Side-chain swaps in an antibody against a VOC domain-containing protein

The target is a VOC domain-containing protein from Actinomycetota: MADATIGSILLASTHPERLRDWYTAAFSPKVDRTPGEPGYDVLDFDGFYIMLDRRDDVGDTNPEPGRVLLNVEVADARAAAGRLDELGATWLSPLEDRDGSWFGTAVDPDGNYVQIIQLSAQARAEMS
The starting antibody Fv, with heavy chain (HC) and light chain (LC) each numbered straight through from its first residue: VH: EVQLVESGGSVVQPGRALRLSCAASGITISDYLLYWVRQAPGKGLEWLGYINAGEGNTYYADSVKGRFTISRDNSKNTLYLQMNSLRIEDTAVYYCAKPLEYDEYLENKESVWGQGTTVTVSS VL: QSVLTQPRSVSGSPGQSVTISCTGTSSNVLAFYKVSWYQQHPGKAPKFMIYDNSKRPSGVPDRFSGSKSGNTASLIISGLQAEDEADYYCSSLAGIFSMVFGGGTQLTVL

Co-folded model of the target and the binder:
């Protein structure tokens, strides 16, 4: 086992509320808020946290989104993609069936790349 | 105008329980994160815990975890602090507070504190 | 015991400037990332004075300012007035779902 765990990522944004709404609509994480003055939103993906902090020292969009991608495993990629399409989301790579598994890369409201992954039952069993 | 008014403070013996109330007006408390903070005589401020908006998840400082419970009654627009197994060191003024908010969708962004209610634990 | 360290007291004369420090010196402060300051007069509830290290809420006089460098935040009060005599607390996150106050600093205006 590793000596460390990566438990969270912080996304700085000039408009964190639009990120919260986008990720919530797409993936239904539990939403909480840190204490503090002001606190920031915490999206809970079964114990992994995406923390959304309002900051003025970042731009409105990510100028180099290929540096870091969030990989989100979902039970039903087509349903998640449908919810993203209702939000008018942009796709870097459309959702695609690859041998029973589904992969696609959406672009969040700040321009960050988010890969949607649904592994086939066979692929999931081979990884466990 | 947003107001928070604490009540329920009294003199109690060690080992007893006490419930404090924080009545809110000018906001719907389920839309906001709310704190409890205490201050022992001649001492500094101690954050005790909070309740989140929405589903109302609660979190506690280690000093009170397991003994204190934060809850709310949305129909009465009231926050509660249930204090069990009270100790002499729990003697303090207890405040409820609403922190500053930056959420664009919330109307009431200002930090607001109640006036405090006094709990004295003595034998 | 507080995990944010403040001097117990500072003093100044009317018209002077004073600085109150707040040092994040323990592991239970996640990042010492954003620091807030509160003023408390005797017998009163705390009043929110500074957030995000240096920003003032509406109604706070501009003679109160804040800064942060490394693991030390500072509250600076210029043009000191008698009504500034109070206790001052810093605060910061201690964990994702917890926060902490500093131990407080008593400001005396002589």
């Amino acid at each position: 086992m590793a000596d460390a765990t990566i438990g969270s990522i912080l996304l700085a944004s000039t408009h964190p509320e639009r990120l919260r709404d986008w990720y919530t609509a797409a993936f239904s994480p539990k939403v909480d808020r840190t204490p503090g003055e002001p606190g920031y939103d915490v999206l809970d993906f079964d114990g992994f946290y995406i923390m959304l902090d309002r900051r003025d020292d970042v731009g409105d969009t990510n100028p180099e989104p290929g540096r870091v991608l969030l990989n989100v495993e979902v039970a039903d990629a087509r349903a998640a993609a449908g919810r993203l399409d209702e939000l008018g989301a942009t796709w870097l790579s459309p959702l695609e069936d690859r041998d029973g598994s589904w992969f696609g890369t959406a672009v969040d409201p700040d321009g960050n790349y988010v890969q949607i992954i649904q592994l086939s039952a066979q692929a999931r069993a081979e990884m466990s | 105008e947003v107001q928070l008014v604490e009540s329920g403070g009294s003199v109690v013996q060690p080992g007893r329980a006490l419930r404090l109330s924080c009545a809110a007006s000018g906001i719907t408390i389920s839309d906001y994160l709310l704190y409890w903070v205490r201050q022992a005589p001649g001492k500094g401020l101690e954050w005790l815990g909070y309740i989140n908006a929405g589903e109302g998840n609660t979190y506690y400082a280690d000093s009170v975890k397991g003994r204190f419970t934060i809850s709310r009654d949305n129909s009465k627009n009231t926050l509660y602090l249930q204090m069990n197994s009270l100790r002499i060191e729990d003697t303090a003024v207890y405040y409820c507070a609403k922190p500053l908010e930056y959420d664009e969708y919330l109307e009431n962004k200002e930090s607001v504190w109640g006036q405090g209610t006094t709990v004295t634990v003595s034998s | 015991q507080s995990v944010l360290t403040q001097p117990r007291s500072v003093s100044g004369s009317p018209g002077q400037s004073v600085t109150i420090s707040c040092t994040g010196t323990s592991s239970n402060v996640l990042a010492f990332y954003k620091v807030s300051w509160y003023q408390q007069h005797p017998g009163k509830a705390p009043k929110f004075m500074i957030y995000d290290n240096s920003k003032r809420p509406s109604g706070v006089p501009d003679r109160f300012s804040g800064s942060k460098s490394g693991n030390t935040a500072s509250l600076i009060i210029s043009g000191l007035q008698a009504e500034d005599e109070a206790d001052y607390y810093c605060s910061s996150l201690a964990g994702i779902f917890s926060m902490v106050f500093g131990g407080g600093t008593q400001l005396t205006v002589l």
Structures and outcomes alike are computed, not measured: each call on binding rests on how a structure prediction model scored the interface.

1. HC N57E/Y59N with LC S36R, made in the starting design as the first parent, is expected to lower affinity for the target. In the parent, HC N57 and Y59, both in CDR-H2, hydrogen-bond to target D32. E57 turns instead to target K30 and forms a salt bridge, while N59 makes no steady contact. In CDR-L1, LC R36 keeps the bond to the backbone of target E37 that S36 made, and adds contacts with G36 and P38. A likely reason for the drop is the lost hold on D32, since E57 carries the same negative charge as that residue. The parent stays.

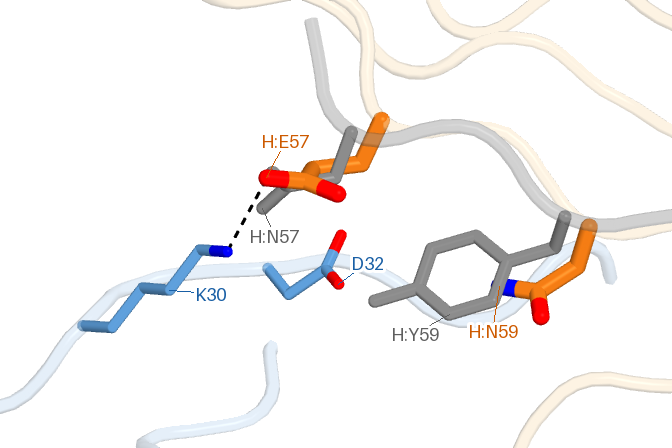
HC N57E and Y59N near target K30 and D32, with the old side chains in gray, the new ones in orange and the target's residues in blue. In every panel, a dashed line is a polar contact in that particular model; some don't hold up in repeat predictions, and the text doesn't count them.

2. For HC N57S/L100Y/E104P, the model expects binding to rise. S57 hydrogen-bonds to both K30 and D32 on the target, where N57 reached only D32. In CDR-H3, Y100 keeps the backbone hydrogen bond of L100 to target E37 and extends its packing to P38. Nearby, E104 sat close to target E17, like charge against like; P104 still packs there without the charge. Relief of that repulsion may help, but the three swaps come together and none can be credited alone. This design becomes the parent.

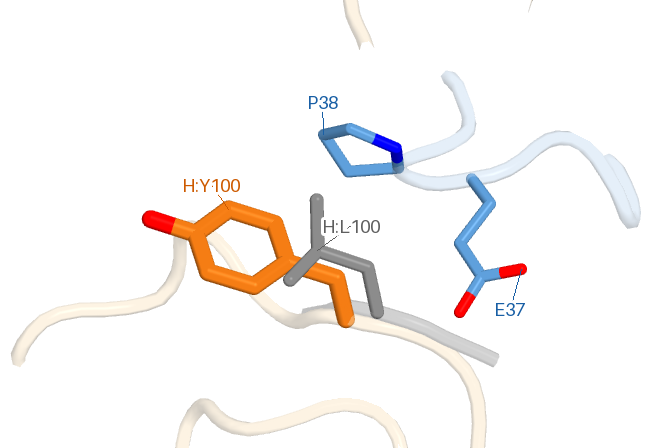
HC L100Y beside target E37 and P38.

3. Our model suggests that HC L33W/Y100R with LC I96W strongly hinders recognition of the target. In CDR-H1, W33 spreads from target R33 onto D32, but neighboring HC N52 loses its packing on D32 and its bond to the backbone of R33. R100 keeps only the backbone bond to E37, without the packing of Y100. In CDR-L3, W96 holds Y49 and M51 on the target and adds S8. Extra contact from large side chains does not pay here, perhaps because their bulk disturbs neighbors. The parent is unchanged.

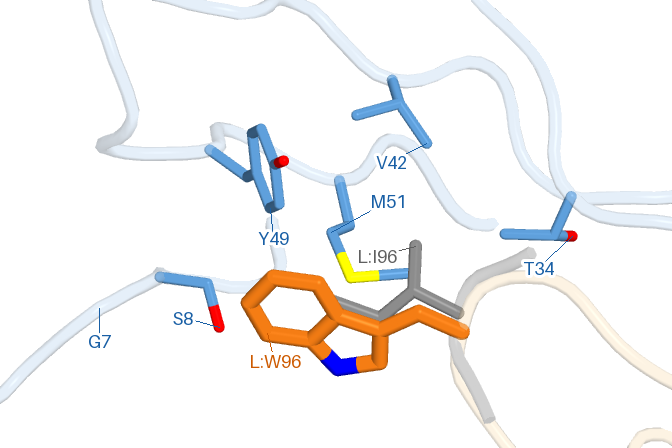
LC I96W among target G7, S8, T34, V42, Y49 and M51.

4. Owing to HC D103Q with LC K34R/L93I, the complex is predicted to weaken. HC D103, in CDR-H3, forms a salt bridge with target R20; uncharged Q103 can offer only a hydrogen bond. LC R34 keeps the salt bridge of K34 with target D53 but loses its contacts with Y40 and the backbone of R54. LC I93 stays on P35 and Y40 and gives up T34. The missing charge at HC 103 is a plausible part of the cost, though not an isolated one. The swaps are dropped.

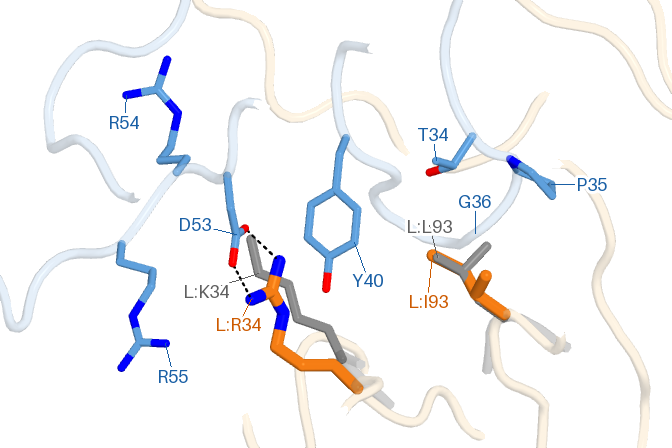
LC L93I and K34R with target T34, P35, G36, Y40, D53, R54 and R55.

5. Following HC P99L with LC Y33T/S36K, the binder–target complex shows impaired binding in the model. HC L99, in CDR-H3, packs on target E37 just as P99 did. In CDR-L1, T33 loses the packing of Y33 on target Y40, and K36 packs on E37 but no longer bonds to its backbone. The likeliest weakness is T33, too small to replace an aromatic ring, although the round cannot prove it. The parent carries on.

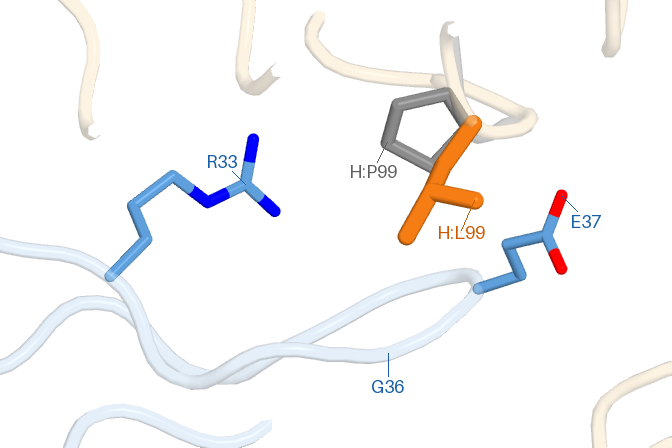
HC P99L near target R33, G36 and E37.

6. HC Y100W/Y102L/P104N, all in CDR-H3, is expected to lower affinity for the target. W100 keeps every listed contact of Y100 with E37 and P38, and L102 still packs on P38 and R54 as Y102 did. N104, however, hardly meets target E17, where P104 packed, and LC Y33 loses its packing on Y40. The contacts point to position 104 more than to the other two, but only loosely. The parent stands.

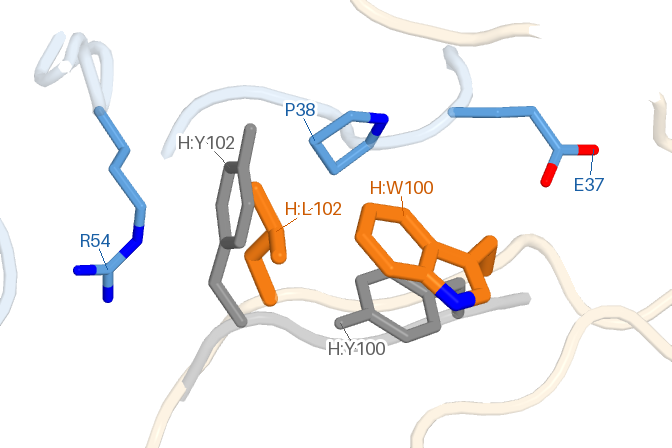
HC Y100W and Y102L with target E37, P38 and R54.

7. For HC Y35F with LC Y33M/Y51H, the model expects binding to hold. HC Y35, in CDR-H1, packs on target P35 and hydrogen-bonds to the backbone of G36; F35 has no hydroxyl, loses that bond and packs on E37 instead. LC M33 only grazes Y40, while H51, a framework position, still packs on P38 like Y51. The bond to G36 therefore looks dispensable. With no gain in the ranking, the parent is kept.

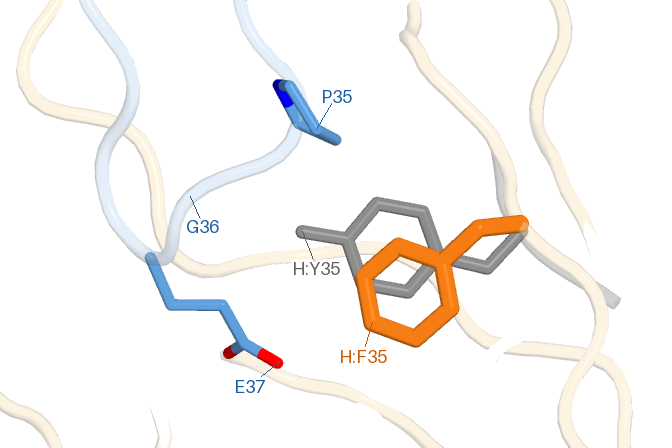
HC Y35F beside target P35, G36 and E37.

8. Our model suggests that HC Y102S with LC F32R/S98P strongly hinders recognition of the target. HC S102 still packs on target P38, but in place of packing on R54 it makes a backbone hydrogen bond there. LC 32 and 98 have little or no contact before or after. Elsewhere, HC Y59 loses its bond to D32 and HC Y105 its bond to D21. A small serine covers less of R54, yet that alone hardly accounts for so large a drop. The parent remains.

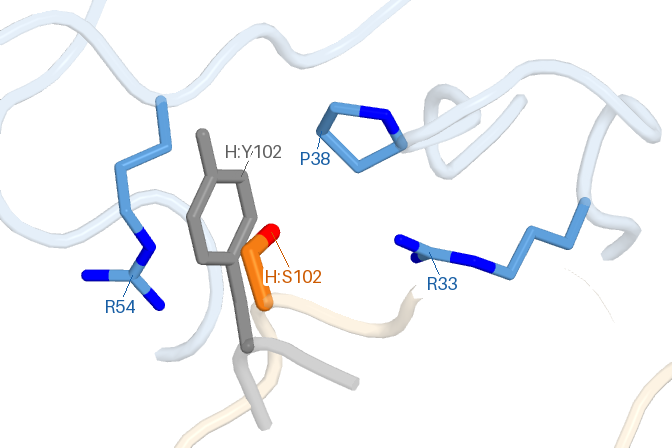
HC Y102S with target R33, P38 and R54.

9. Owing to HC Y50F with LC F32L/Y33L, the complex is predicted to weaken. HC Y50, in CDR-H2, bonds to the backbone of target R33 and packs on T34 and P35. F50 lacks the hydroxyl and keeps only P35. LC L33 loses the packing of Y33 on Y40, and LC 32 touches nothing steadily in either form. Two tyrosine contacts go at once, which is a reasonable but unseparated explanation. The parent is retained.

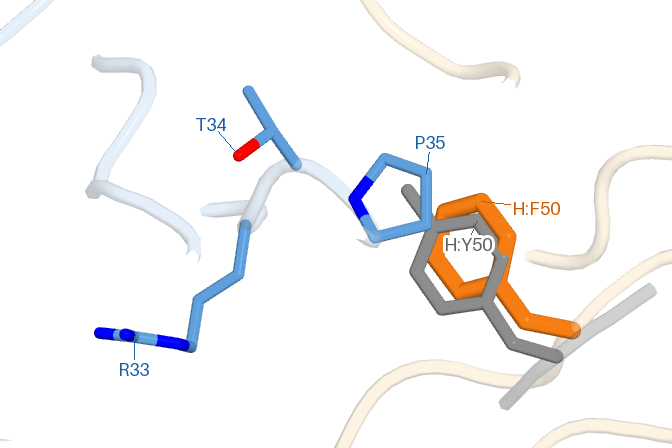
HC Y50F near target R33, T34 and P35.

10. Following HC L33Q with LC Y51Q/S98N, the binder–target complex shows essentially unchanged binding in the model. HC Q33 trades packing on target R33 for a hydrogen bond to the backbone of T34. LC Q51 leaves P38 and just brushes E37, and N98 touches P35 as faintly as S98 did. LC S36 also loses its bond to the backbone of E37, so that bond does not seem decisive. The parent keeps its place.

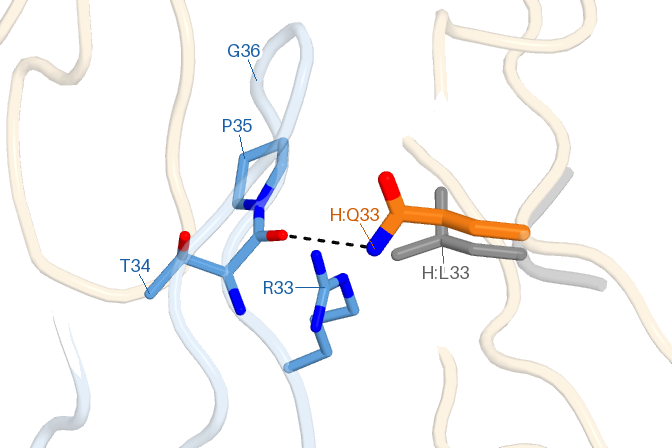
HC L33Q among target R33, T34, P35 and G36.

11. HC L33P/S57N/Y59L is expected to lower affinity for the target. P33 makes only slight contact with target R33. N57 returns to bonding D32 alone, without the K30 bond of S57, and L59 loses the bond of Y59 to D32. Leucine cannot hydrogen-bond through its side chain, so a weaker grip on D32 is the likely cost, shared in some unknown measure with the other swaps. The parent does not change.

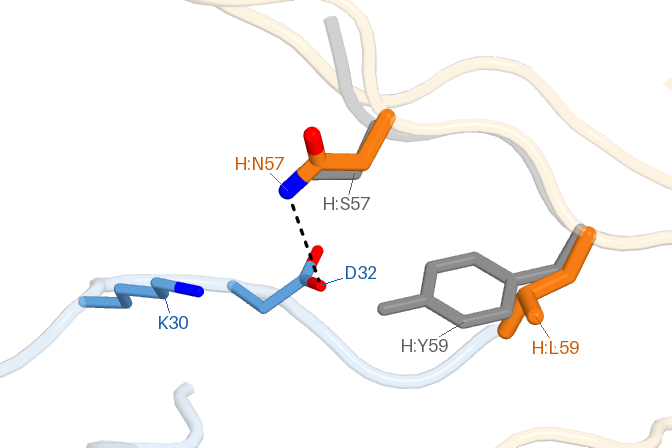
HC S57N and Y59L with target K30 and D32.

12. For HC Y59Q with LC K34L/F97V, the model expects binding to fall sharply. In the parent, HC Y59 bonds to target D32, LC K34 pairs with D53, and LC F97 packs on V42 and Y49. The new complex is not modelled reliably enough to read any replacement contacts. L34 certainly lacks the positive charge that met D53, which may be part of the loss. The parent holds over.

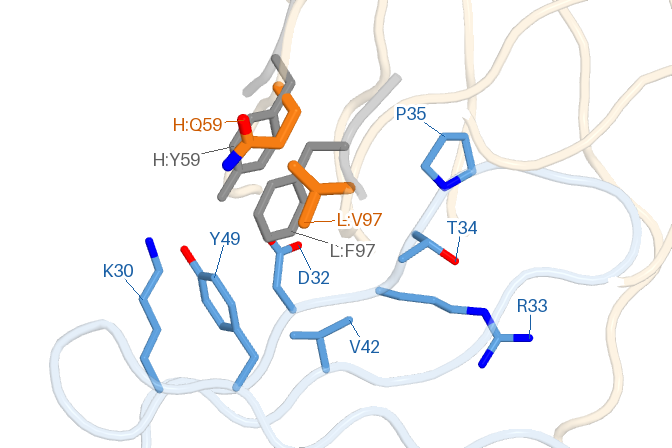
LC F97V and HC Y59Q with target K30, D32, R33, T34, P35, V42 and Y49.

13. Our model suggests that HC L33F/D103L/P104F severely hinders recognition of the target. The parent has L33 packed on target R33, D103 in a salt bridge with R20, and P104 against E17. Again the new side chains cannot be placed with confidence, so their contacts say nothing. L103 has no charge to offer R20, a likely contributor among three swaps. The parent is left as it was.

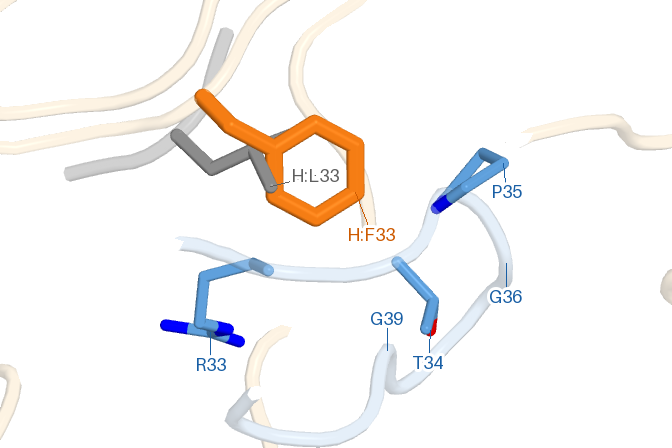
HC L33F near target R33, T34, P35, G36 and G39.

14. Owing to HC S57H with LC Y33W/F97G, the complex is predicted to weaken. HC H57 packs on target K30 and D32 but bonds only to D32. LC W33 keeps Y40 and adds M51. LC G97 has no side chain to fill the place of F97, and contact with V42 and Y49 gives way to a faint touch on T34 and P35. That lost aromatic surface is the clearest deficit. The parent is not replaced.

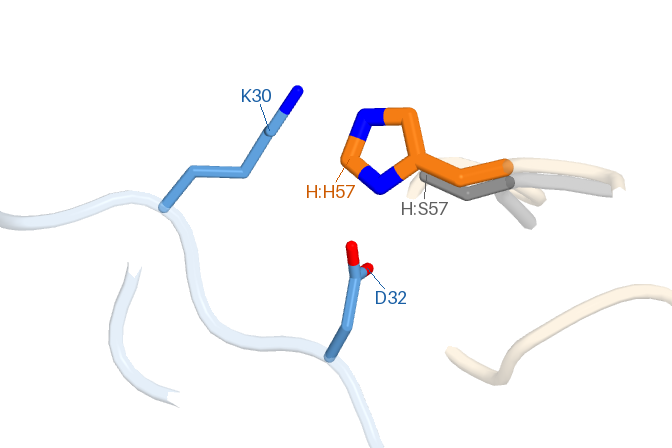
HC S57H beside target K30 and D32.

15. Following HC Y35N/Y102E with LC Y51N, the binder–target complex shows improved binding in the model. HC E102 packs on target P38 and R54 as Y102 did and adds a salt bridge with R54, negative to positive. HC N35 barely meets P35, and LC N51 swaps packing on P38 for a hydrogen bond to the backbone of E37. The new charge pair is the most evident gain, but the swaps are not tested apart. This design becomes the parent.

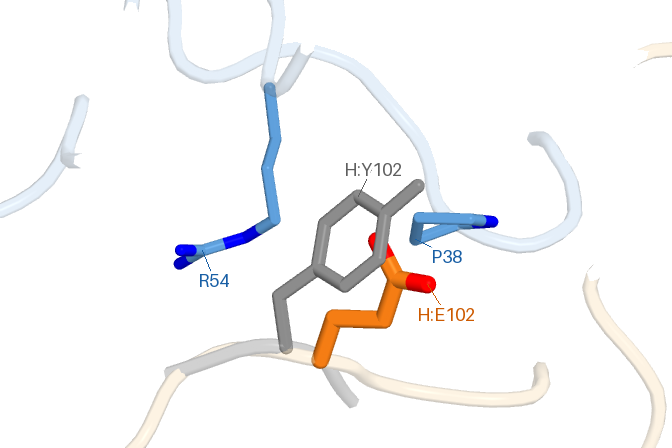
HC Y102E with target P38 and R54.

The best design overall is this last parent, predicted to bind far better than the start, with moderate confidence in its modelled interface. It carries HC Y35N, N57S, L100Y, Y102E and E104P, and LC Y51N: VH: EVQLVESGGSVVQPGRALRLSCAASGITISDYLLNWVRQAPGKGLEWLGYINAGEGSTYYADSVKGRFTISRDNSKNTLYLQMNSLRIEDTAVYYCAKPYEEDPYLENKESVWGQGTTVTVSS VL: QSVLTQPRSVSGSPGQSVTISCTGTSSNVLAFYKVSWYQQHPGKAPKFMINDNSKRPSGVPDRFSGSKSGNTASLIISGLQAEDEADYYCSSLAGIFSMVFGGGTQLTVL

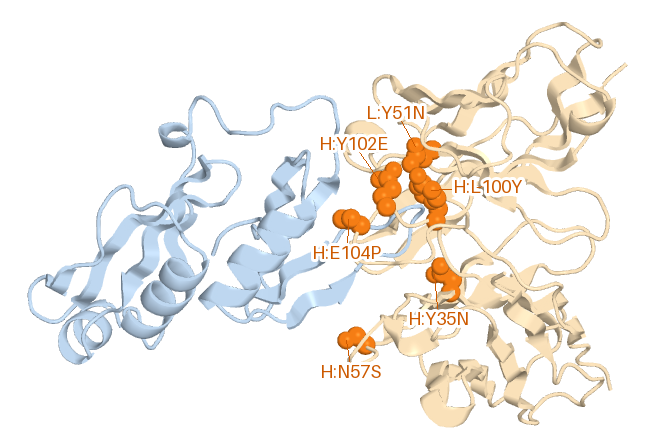
The whole final complex, target in pale blue and binder in pale orange, with the side chains that differ from the start as orange spheres.

What does this target want from a binder? The predictions favor charges that answer its own. HC D103 faces R20, HC E102 faces R54, and LC K34 faces D53. Both uncharged swaps at HC 103 fall in losing rounds, as does leucine at LC 34; even arginine there, with its charge intact, sits in a weaker design. Around D32 and K30, they favor a small polar S57 and a hydrogen-bonding Y59 on HC; every replacement tried for that tyrosine comes in a round that loses. HC Y50 also seems worth keeping for its bond to the backbone of R33.

Against E37 and P38, tyrosine at HC 100 fares better than arginine or tryptophan, and proline at HC 104 suits the ground near E17 better than asparagine or phenylalanine. On LC, F97 over V42 and Y49 looks important, and I96 and L93 are best left alone. LC Y33 is less certain: methionine appears in a round that holds, but threonine, leucine and tryptophan appear in weaker ones.

Some positions give more room. HC 35 and LC 51 accept several side chains, and HC 33 takes glutamine without apparent loss, though tryptophan, phenylalanine and proline there all accompany losses. The things to avoid are acids beside E17 or D32, added bulk at HC 33, and lost charge at HC 103. Since swaps always come in threes, these remain leanings to test one at a time.